A histidine set between two closely spaced cysteines marks the site where this antibody Fv meets its target, an HNH domain-containing protein from Aerococcaceae. All structures and binding changes here are computed, not measured, and reflect how a prediction model judges each variant's interface.

Target sequence: MKYSNPYYRKIKNTYPLLVSCQHCKQAIALYQKGGRGNLIKLQVPRIIEAEFDLTNLANALLCPNCQQQLGSLADYRGNPTYFLLRGMTHSKRIR

Starting design: VH: EVQLVESGGGLVQPDGSLRLSCAVSGYSILDKDPYNWIRQTPGKGLEWVASVSPKGKTRYNPSVKGRITISRDGSKNTFYLQMNSLRAEDTAVYYCAKDEILNYSATFGVWGQGTLVTVSS VL: DIQLTQSPSSLSASVGDRVTITCRASKSIYFLEIYRLNWYQQKPGRAPKLLIYAASNLLSGVPSRFSGSGSGTDFTLTISSLQPEDFATYYCQQRLGLPITFGQGTKVEIK

Predicted complex (target, then binder):
Amino acid sequence: MKYSNPYYRKIKNTYPLLVSCQHCKQAIALYQKGGRGNLIKLQVPRIIEAEFDLTNLANALLCPNCQQQLGSLADYRGNPTYFLLRGMTHSKRIR
Amino acid sequence: EVQLVESGGGLVQPDGSLRLSCAVSGYSILDKDPYNWIRQTPGKGLEWVASVSPKGKTRYNPSVKGRITISRDGSKNTFYLQMNSLRAEDTAVYYCAKDEILNYSATFGVWGQGTLVTVSS
Amino acid sequence: DIQLTQSPSSLSASVGDRVTITCRASKSIYFLEIYRLNWYQQKPGRAPKLLIYAASNLLSGVPSRFSGSGSGTDFTLTISSLQPEDFATYYCQQRLGLPITFGQGTKVEIK
């Protein structure tokens, strides 16, 4: 299911990253990733598009396909952010 | 090899009820993939009816909401379609199908052979 | 709801013919850089069978004479040289939105 992101902010010096559920392989979001290293903090303003509800942020991020918990919502530097559970997501650079 | 076998179809009178079963072998219905019911008529073609996720989340086509319930029994590796208040337009072949994620998105990758439901006056 | 319209509804063709079937979505089904369109083949008395996923990817074991293409709202299934076993009904399906929807089907018959 497709959801618009009311928190969206265009962030410079980022590359698009496809985030998927590690358990079932379903695509979860397209994300503006900055820097190198693993994606741990899925900052909501950096989400380009998502298959989960961005208008009413749930405390648990669940895979929309298999319902496996992928992360939990918290504040990070004033932004709503899903802190990803280790090993529950996979990321692939697009372009 | 994953196999799906539907059963429970037959002739039923209008306003009647019927429960269909889909027995799954070769894969646990509690693992990672949702399971679905799809029905087919000459007039409406293929119509998705309902799905249930490994964690028990259900989704329904609005066309059947309130009359039809999908459920499952993990101990029997079987899921069900309970149909109530049946109407002539519910006459169809009912298939069960397992989702397969390919290229990050879902398909109906494995199907049963179907069971016929006939609602007669 | 996302409606899918296939064209033609039926066609007659001979063995060896090139066959093209179109599927048009009522809105774009491109999301997260993925085309959310699948193609199925169904023979009489049998369940549908997946042929093509994500618009253009051929399922393992499907003959290479089948191909898919498209973008946005317009998609095609092509059989480059029709074989006797390809006489069937073909359906497109979208997996972007709920309810999940199919095209009305295209029946390919022997001429």

HC and LC denote the binder's heavy and light chains, each numbered sequentially. At the start, the HC loops lie against the target around H23 to A27 and N65 to Q67. The LC loops meet the target's N-terminus, its strands around A29 and E49, and its C-terminal tail.

How would binding shift if the binder took on LC F31S+L96Y? In CDR-L1, F31 rests against target K2, E49, A50 and E51, while L96 in CDR-L3 shares a backbone hydrogen bond with target M1. Predicted binding strengthens, and both substitutions are kept. LC S31 touches only target K2, Y96 keeps the backbone bond and also reaches K2, and LC L32 trades target L30 for L18 and I28. A smaller neighbour may let that leucine settle better, though the tyrosine could also contribute.

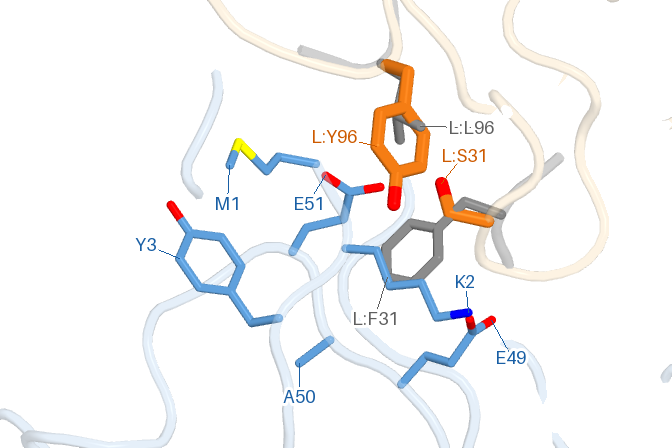
LC F31S+L96Y near target M1, K2 and E49 to E51, with old side chains gray, new ones orange and target residues blue. The close-ups each come from a single predicted structure, whose polar contacts are dashed; the text follows the consensus of the predictions, so the two can differ.

Does HC A106P + LC E33R leave binding intact? HC A106 grazes target Q26, and LC E33 lies against target L30 and I94 while forming a salt bridge with R95. Yes, and predicted binding improves, so both carry forward. HC P106 still only grazes the target. LC R33 keeps the packing and replaces the salt bridge with a hydrogen bond to the target R95 backbone. That bond may help, or proline may stiffen CDR-H3.

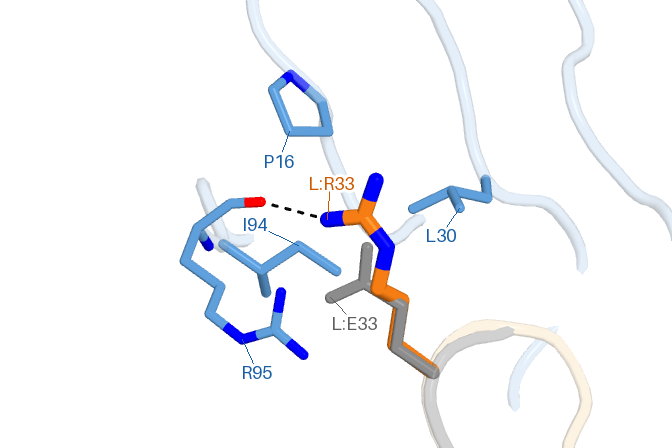
LC E33R beside target P16, L30, I94 and R95.

In which direction would HC K57G+I101F shift affinity? K57 in CDR-H2 touches target Q67, and I101 in CDR-H3 touches target K25 and Q26. Downward: predicted affinity drops sharply, and the pair is discarded. HC G57 hardly reaches Q67, and although HC F101 adds target N65, HC Y104 loses its backbone bond to target A27. The ring may displace CDR-H3, or glycine may loosen CDR-H2.

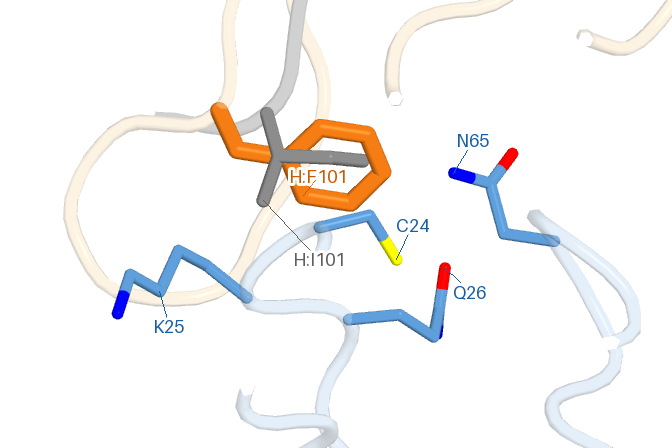
HC I101F beside target C24, K25, Q26 and N65.

What does HC Y104T + LC G97T do to binding? HC Y104 lies across target L18, S20 and A27, bonding backbone to backbone with A27, and LC G97 brushes target M1. It greatly impairs predicted binding and is dropped. HC T104 holds on to A27 but loses L18 and S20, while LC T97 settles against M1. Threonine is probably too short to cover the strand surface beneath the ring, although the LC substitution may share the blame.

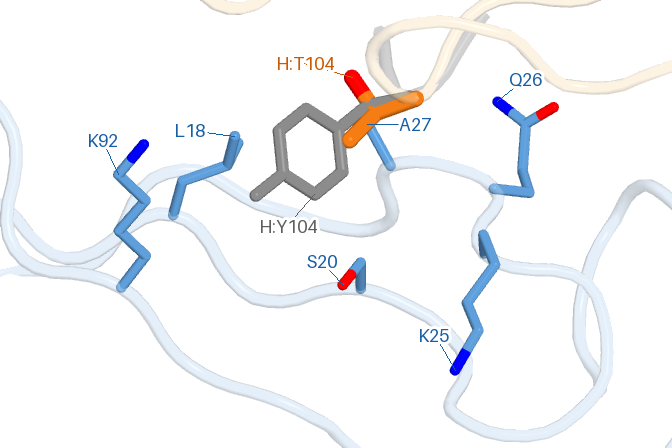
HC Y104T with target L18, S20 and A27.

How would binding respond to HC S53R+I101Y + LC R36E? HC S53 hydrogen-bonds to target Q67, HC I101 meets target K25 and Q26, and LC R36 forms a salt bridge with target E51. It is predicted to weaken severely, so the best design so far stands. The variant cannot be placed reliably, leaving its contacts unknown. A glutamate facing target E51 would plausibly be repelled, and either larger HC residue could add crowding.

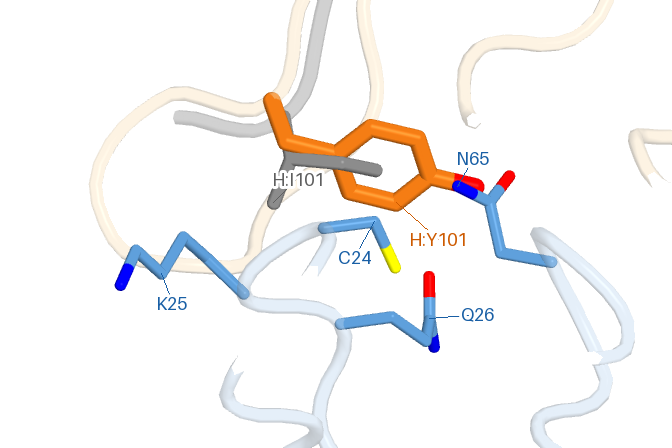
HC I101Y, laid onto the earlier design's pose, near target C24, K25, Q26 and N65.

Does binding hold with HC D33M+K55E + LC Y30F? HC K55 leans on target Q67, while HC D33 and LC Y30 make no lasting target contact. No, predicted binding weakens, and none is kept. HC M33 reaches target C24 as HC K32 loses it, HC E55 stays on Q67, and LC F30 remains out of steady contact. A rearranged CDR-H1 or the charge reversal could be responsible.

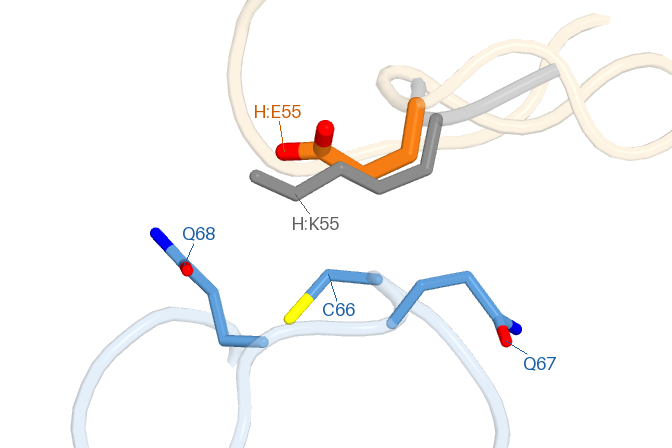
HC K55E beside target C66, Q67 and Q68.

Which way does affinity move with HC I101V+N103G+T107A? Of these CDR-H3 residues, only I101 steadily touches the target, at K25 and Q26. Upward: predicted affinity rises, making this the best design so far. HC V101 now sits against target C24 and K25, and LC L32 picks up target I28. HC G103 and A107 make no steady contact. The contacts explain little here, and the gain may come from the loop's shape.

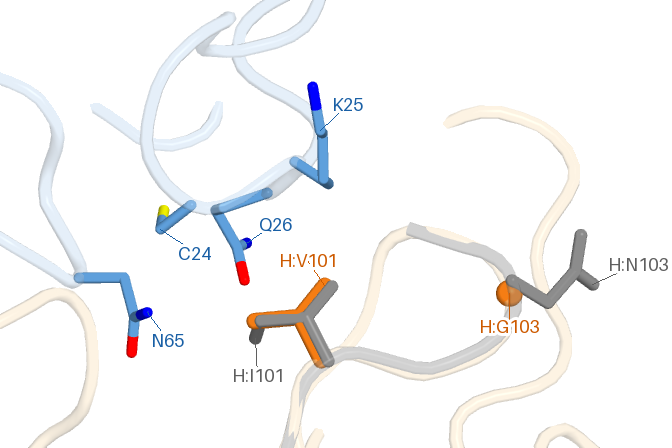
HC I101V+N103G near target C24, K25, Q26 and N65.

What is the effect of HC Y104F+S105K on binding? HC Y104 covers target L18, S20 and A27, and HC S105 skims target Q26. Predicted binding is badly impaired, and the pair is rejected. No dependable pose emerges. The tyrosine hydroxyl may matter, or the new lysine may sit poorly near target K25; this trial cannot separate the two.

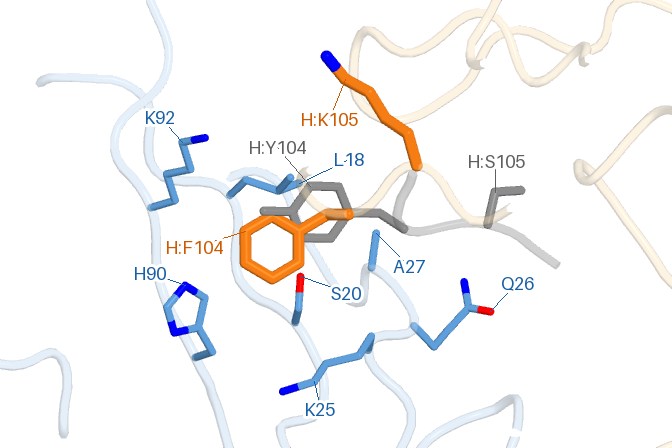
HC Y104F+S105K with target L18, S20, K25, Q26 and A27.

How would binding change with HC S53E+P106E + LC R33L? HC S53 lightly touches target N65 and Q67, HC P106 grazes target Q26 and N65, and LC R33 rests on target L30 and I94. It is expected to weaken greatly, and nothing carries forward. HC E53 hydrogen-bonds to Q67, HC E106 meets N65, and LC L33 keeps the arginine's partners. However, LC Y96 loses its backbone bond to target M1, and LC L32 loses target A50. Burying new negative charges may cost more than their contacts return.

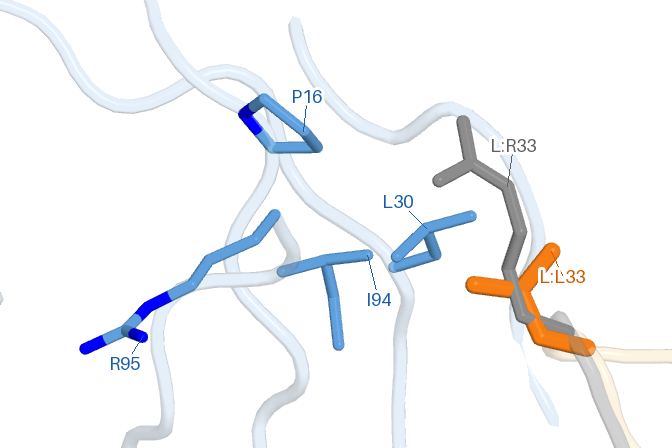
LC R33L beside target P16, L30, I94 and R95.

Does HC V101I + LC Y96F leave binding intact? HC V101 touches target C24 and K25, while LC Y96 bonds to the target M1 backbone and lies against K2. Yes, predicted binding is essentially untouched, and the best design so far stays. HC I101 adds target Q26 and N65, and LC F96 preserves the tyrosine's contacts. Neither the extra methyl group nor the missing hydroxyl seems to matter much.

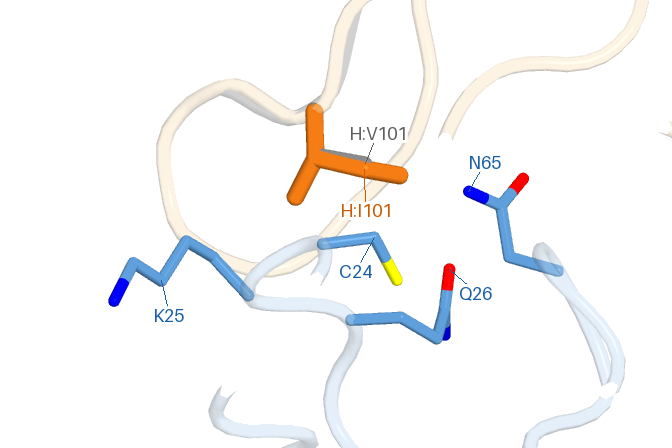
HC V101I beside target C24, K25, Q26 and N65.

In which direction does LC S31I+R33L move affinity? LC S31 touches target K2, and LC R33 lies on target L30 and I94. Neither: predicted affinity is about the same, and the pair is not adopted. LC I31 adds target M1, and L33 keeps the arginine's packing. This suggests that a nonpolar stretch of side chain suffices at LC 33, and points to the HC glutamates in the earlier trial containing R33L.

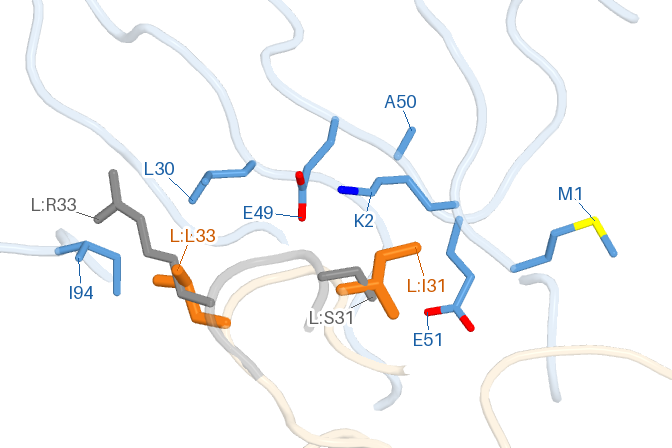
LC S31I+R33L with target M1, K2, L30 and I94.

What does HC K32Y+S53R+K55R do to binding? HC K32 rests on target H23 and C24, S53 brushes target N65 and Q67, and K55 also meets Q67. It impairs predicted binding and is set aside. HC Y32 adds target C66 and Q68, R53 hydrogen-bonds to the target P64 backbone, and the R55 backbone bonds to Q67. Meanwhile, HC D31 loses its hydrogen bond to target H23. That loss, or the strain of fitting larger residues, may outweigh the added contacts.

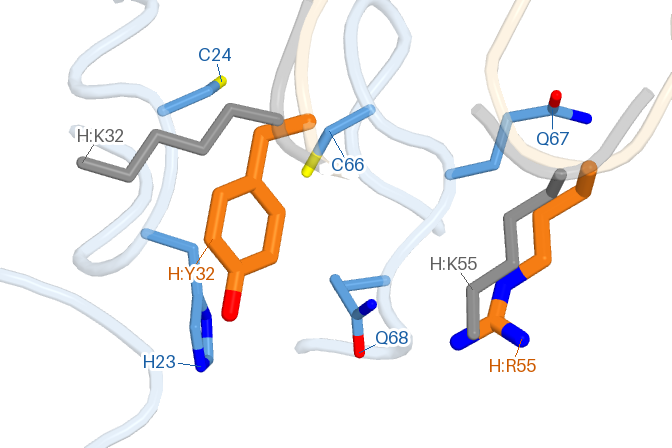
HC K32Y+K55R near target H23, C24 and C66 to Q68.

How would binding shift with HC V101I + LC S31F? HC V101 sits against target C24 and K25, and LC S31 against target K2. It is predicted to weaken, so neither is kept. HC I101 again adds target Q26 and N65. LC F31 spreads over target M1, K2 and E49 to E51, while LC L32 gains target L30 but loses L18, I28 and A50. Since V101I was tolerated earlier, the likelier cause is phenylalanine displacing the neighbouring leucine.

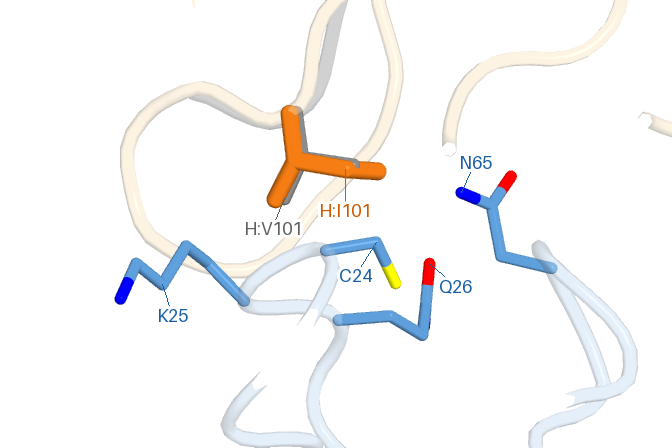
HC V101I with target C24, K25, Q26 and N65.

Is binding preserved with HC K55T + LC L32R? HC K55 touches target Q67. LC L32 nestles among target L18, A27 to A29 and E49 to E51, with its backbone hydrogen-bonded to E49. No, predicted binding is far weaker, and the pair is dropped. The model finds no trustworthy arrangement for the complex. Despite the nearby glutamates, a long charged side chain probably fits this largely nonpolar patch poorly, though K55T may contribute.

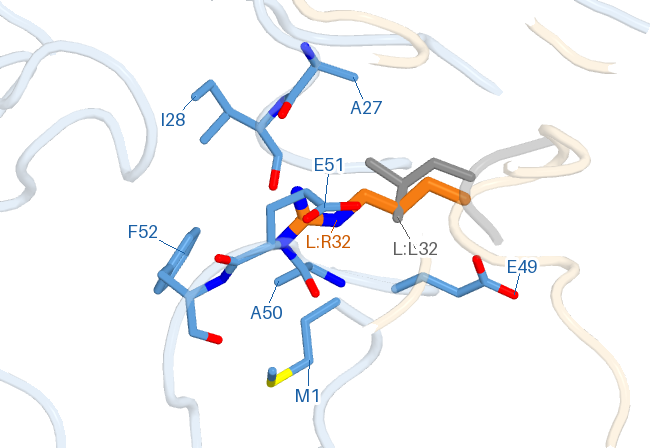
LC L32R, laid onto the earlier design's pose, near target A27, I28 and E49 to E51.

Which way would LC L32I+G97N shift affinity? LC L32 occupies the patch around target A29 and A50, and LC G97 just reaches target M1. Neither way: predicted affinity is about unchanged, and the best design so far remains. LC I32 keeps the backbone bond and most of the packing, exchanging target I28 for L30, while N97 lies against M1. The patch appears to accept either branched hydrophobic residue.

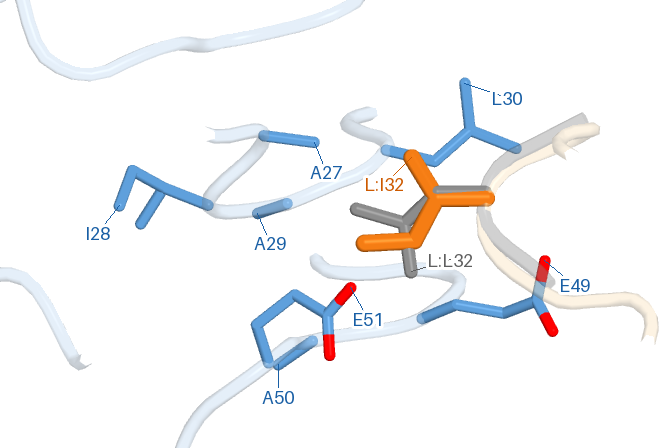
LC L32I among target A27 to L30 and E49 to E51.

What does HC K55N+Y104W do to binding? HC K55 leans on target Q67, and HC Y104 covers target L18, S20 and A27. It strongly impairs predicted binding and is discarded. HC N55 still meets Q67, and W104 keeps L18, A27 and the backbone bond but trades target S20 for K92. These modest changes hardly explain so large a drop. Tryptophan may be the wrong shape, though every trial altering HC K55 also fares worse.

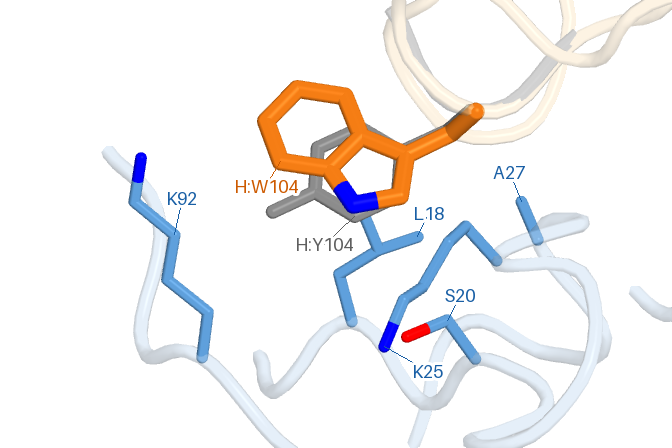
HC Y104W with target L18, S20, A27 and K92.

The best design overall carries HC I101V+N103G+A106P+T107A and LC F31S+E33R+L96Y. It is predicted to bind far better than the start, with a confidently modelled interface.

Final design: VH: EVQLVESGGGLVQPDGSLRLSCAVSGYSILDKDPYNWIRQTPGKGLEWVASVSPKGKTRYNPSVKGRITISRDGSKNTFYLQMNSLRAEDTAVYYCAKDEVLGYSPAFGVWGQGTLVTVSS VL: DIQLTQSPSSLSASVGDRVTITCRASKSIYSLRIYRLNWYQQKPGRAPKLLIYAASNLLSGVPSRFSGSGSGTDFTLTISSLQPEDFATYYCQQRYGLPITFGQGTKVEIK

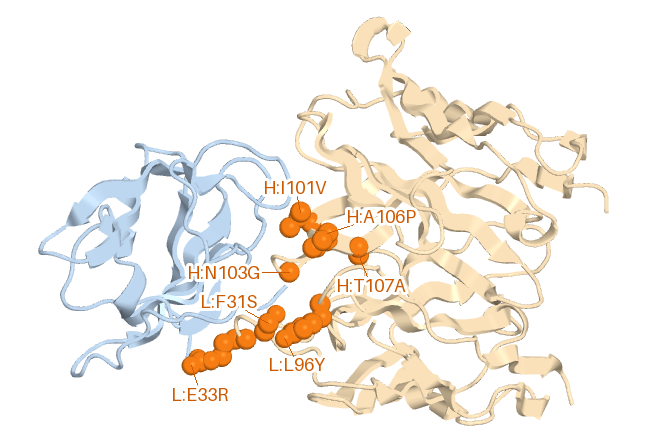
The whole final complex, with the target pale blue, the binder pale orange and side chains that differ from the start as orange spheres.

The predictions favor a binder that covers the target's strands with tyrosine at HC 104 and leucine or isoleucine at LC 32, their backbones hydrogen-bonded to target A27 and E49 respectively. Around these, they favor valine or isoleucine at HC 101, serine or isoleucine over phenylalanine at LC 31, and arginine or leucine at LC 33 against target L30 and I94. Tyrosine or phenylalanine at LC 96 suits the target's N-terminus. The favored design also keeps LC R36 paired with target E51, HC D31 bonded to target H23, and HC K55 and K57 against target Q67.

Because substitutions come in groups, the warnings are inferences. The predictions argue against replacing HC Y104 or K55, putting an aromatic ring at HC 101, placing a large charged residue at HC 53 or LC 32, and reversing the charge at LC 36. Extra contacts from bulkier side chains do not reliably improve predicted binding, especially when existing hydrogen bonds are lost along the way.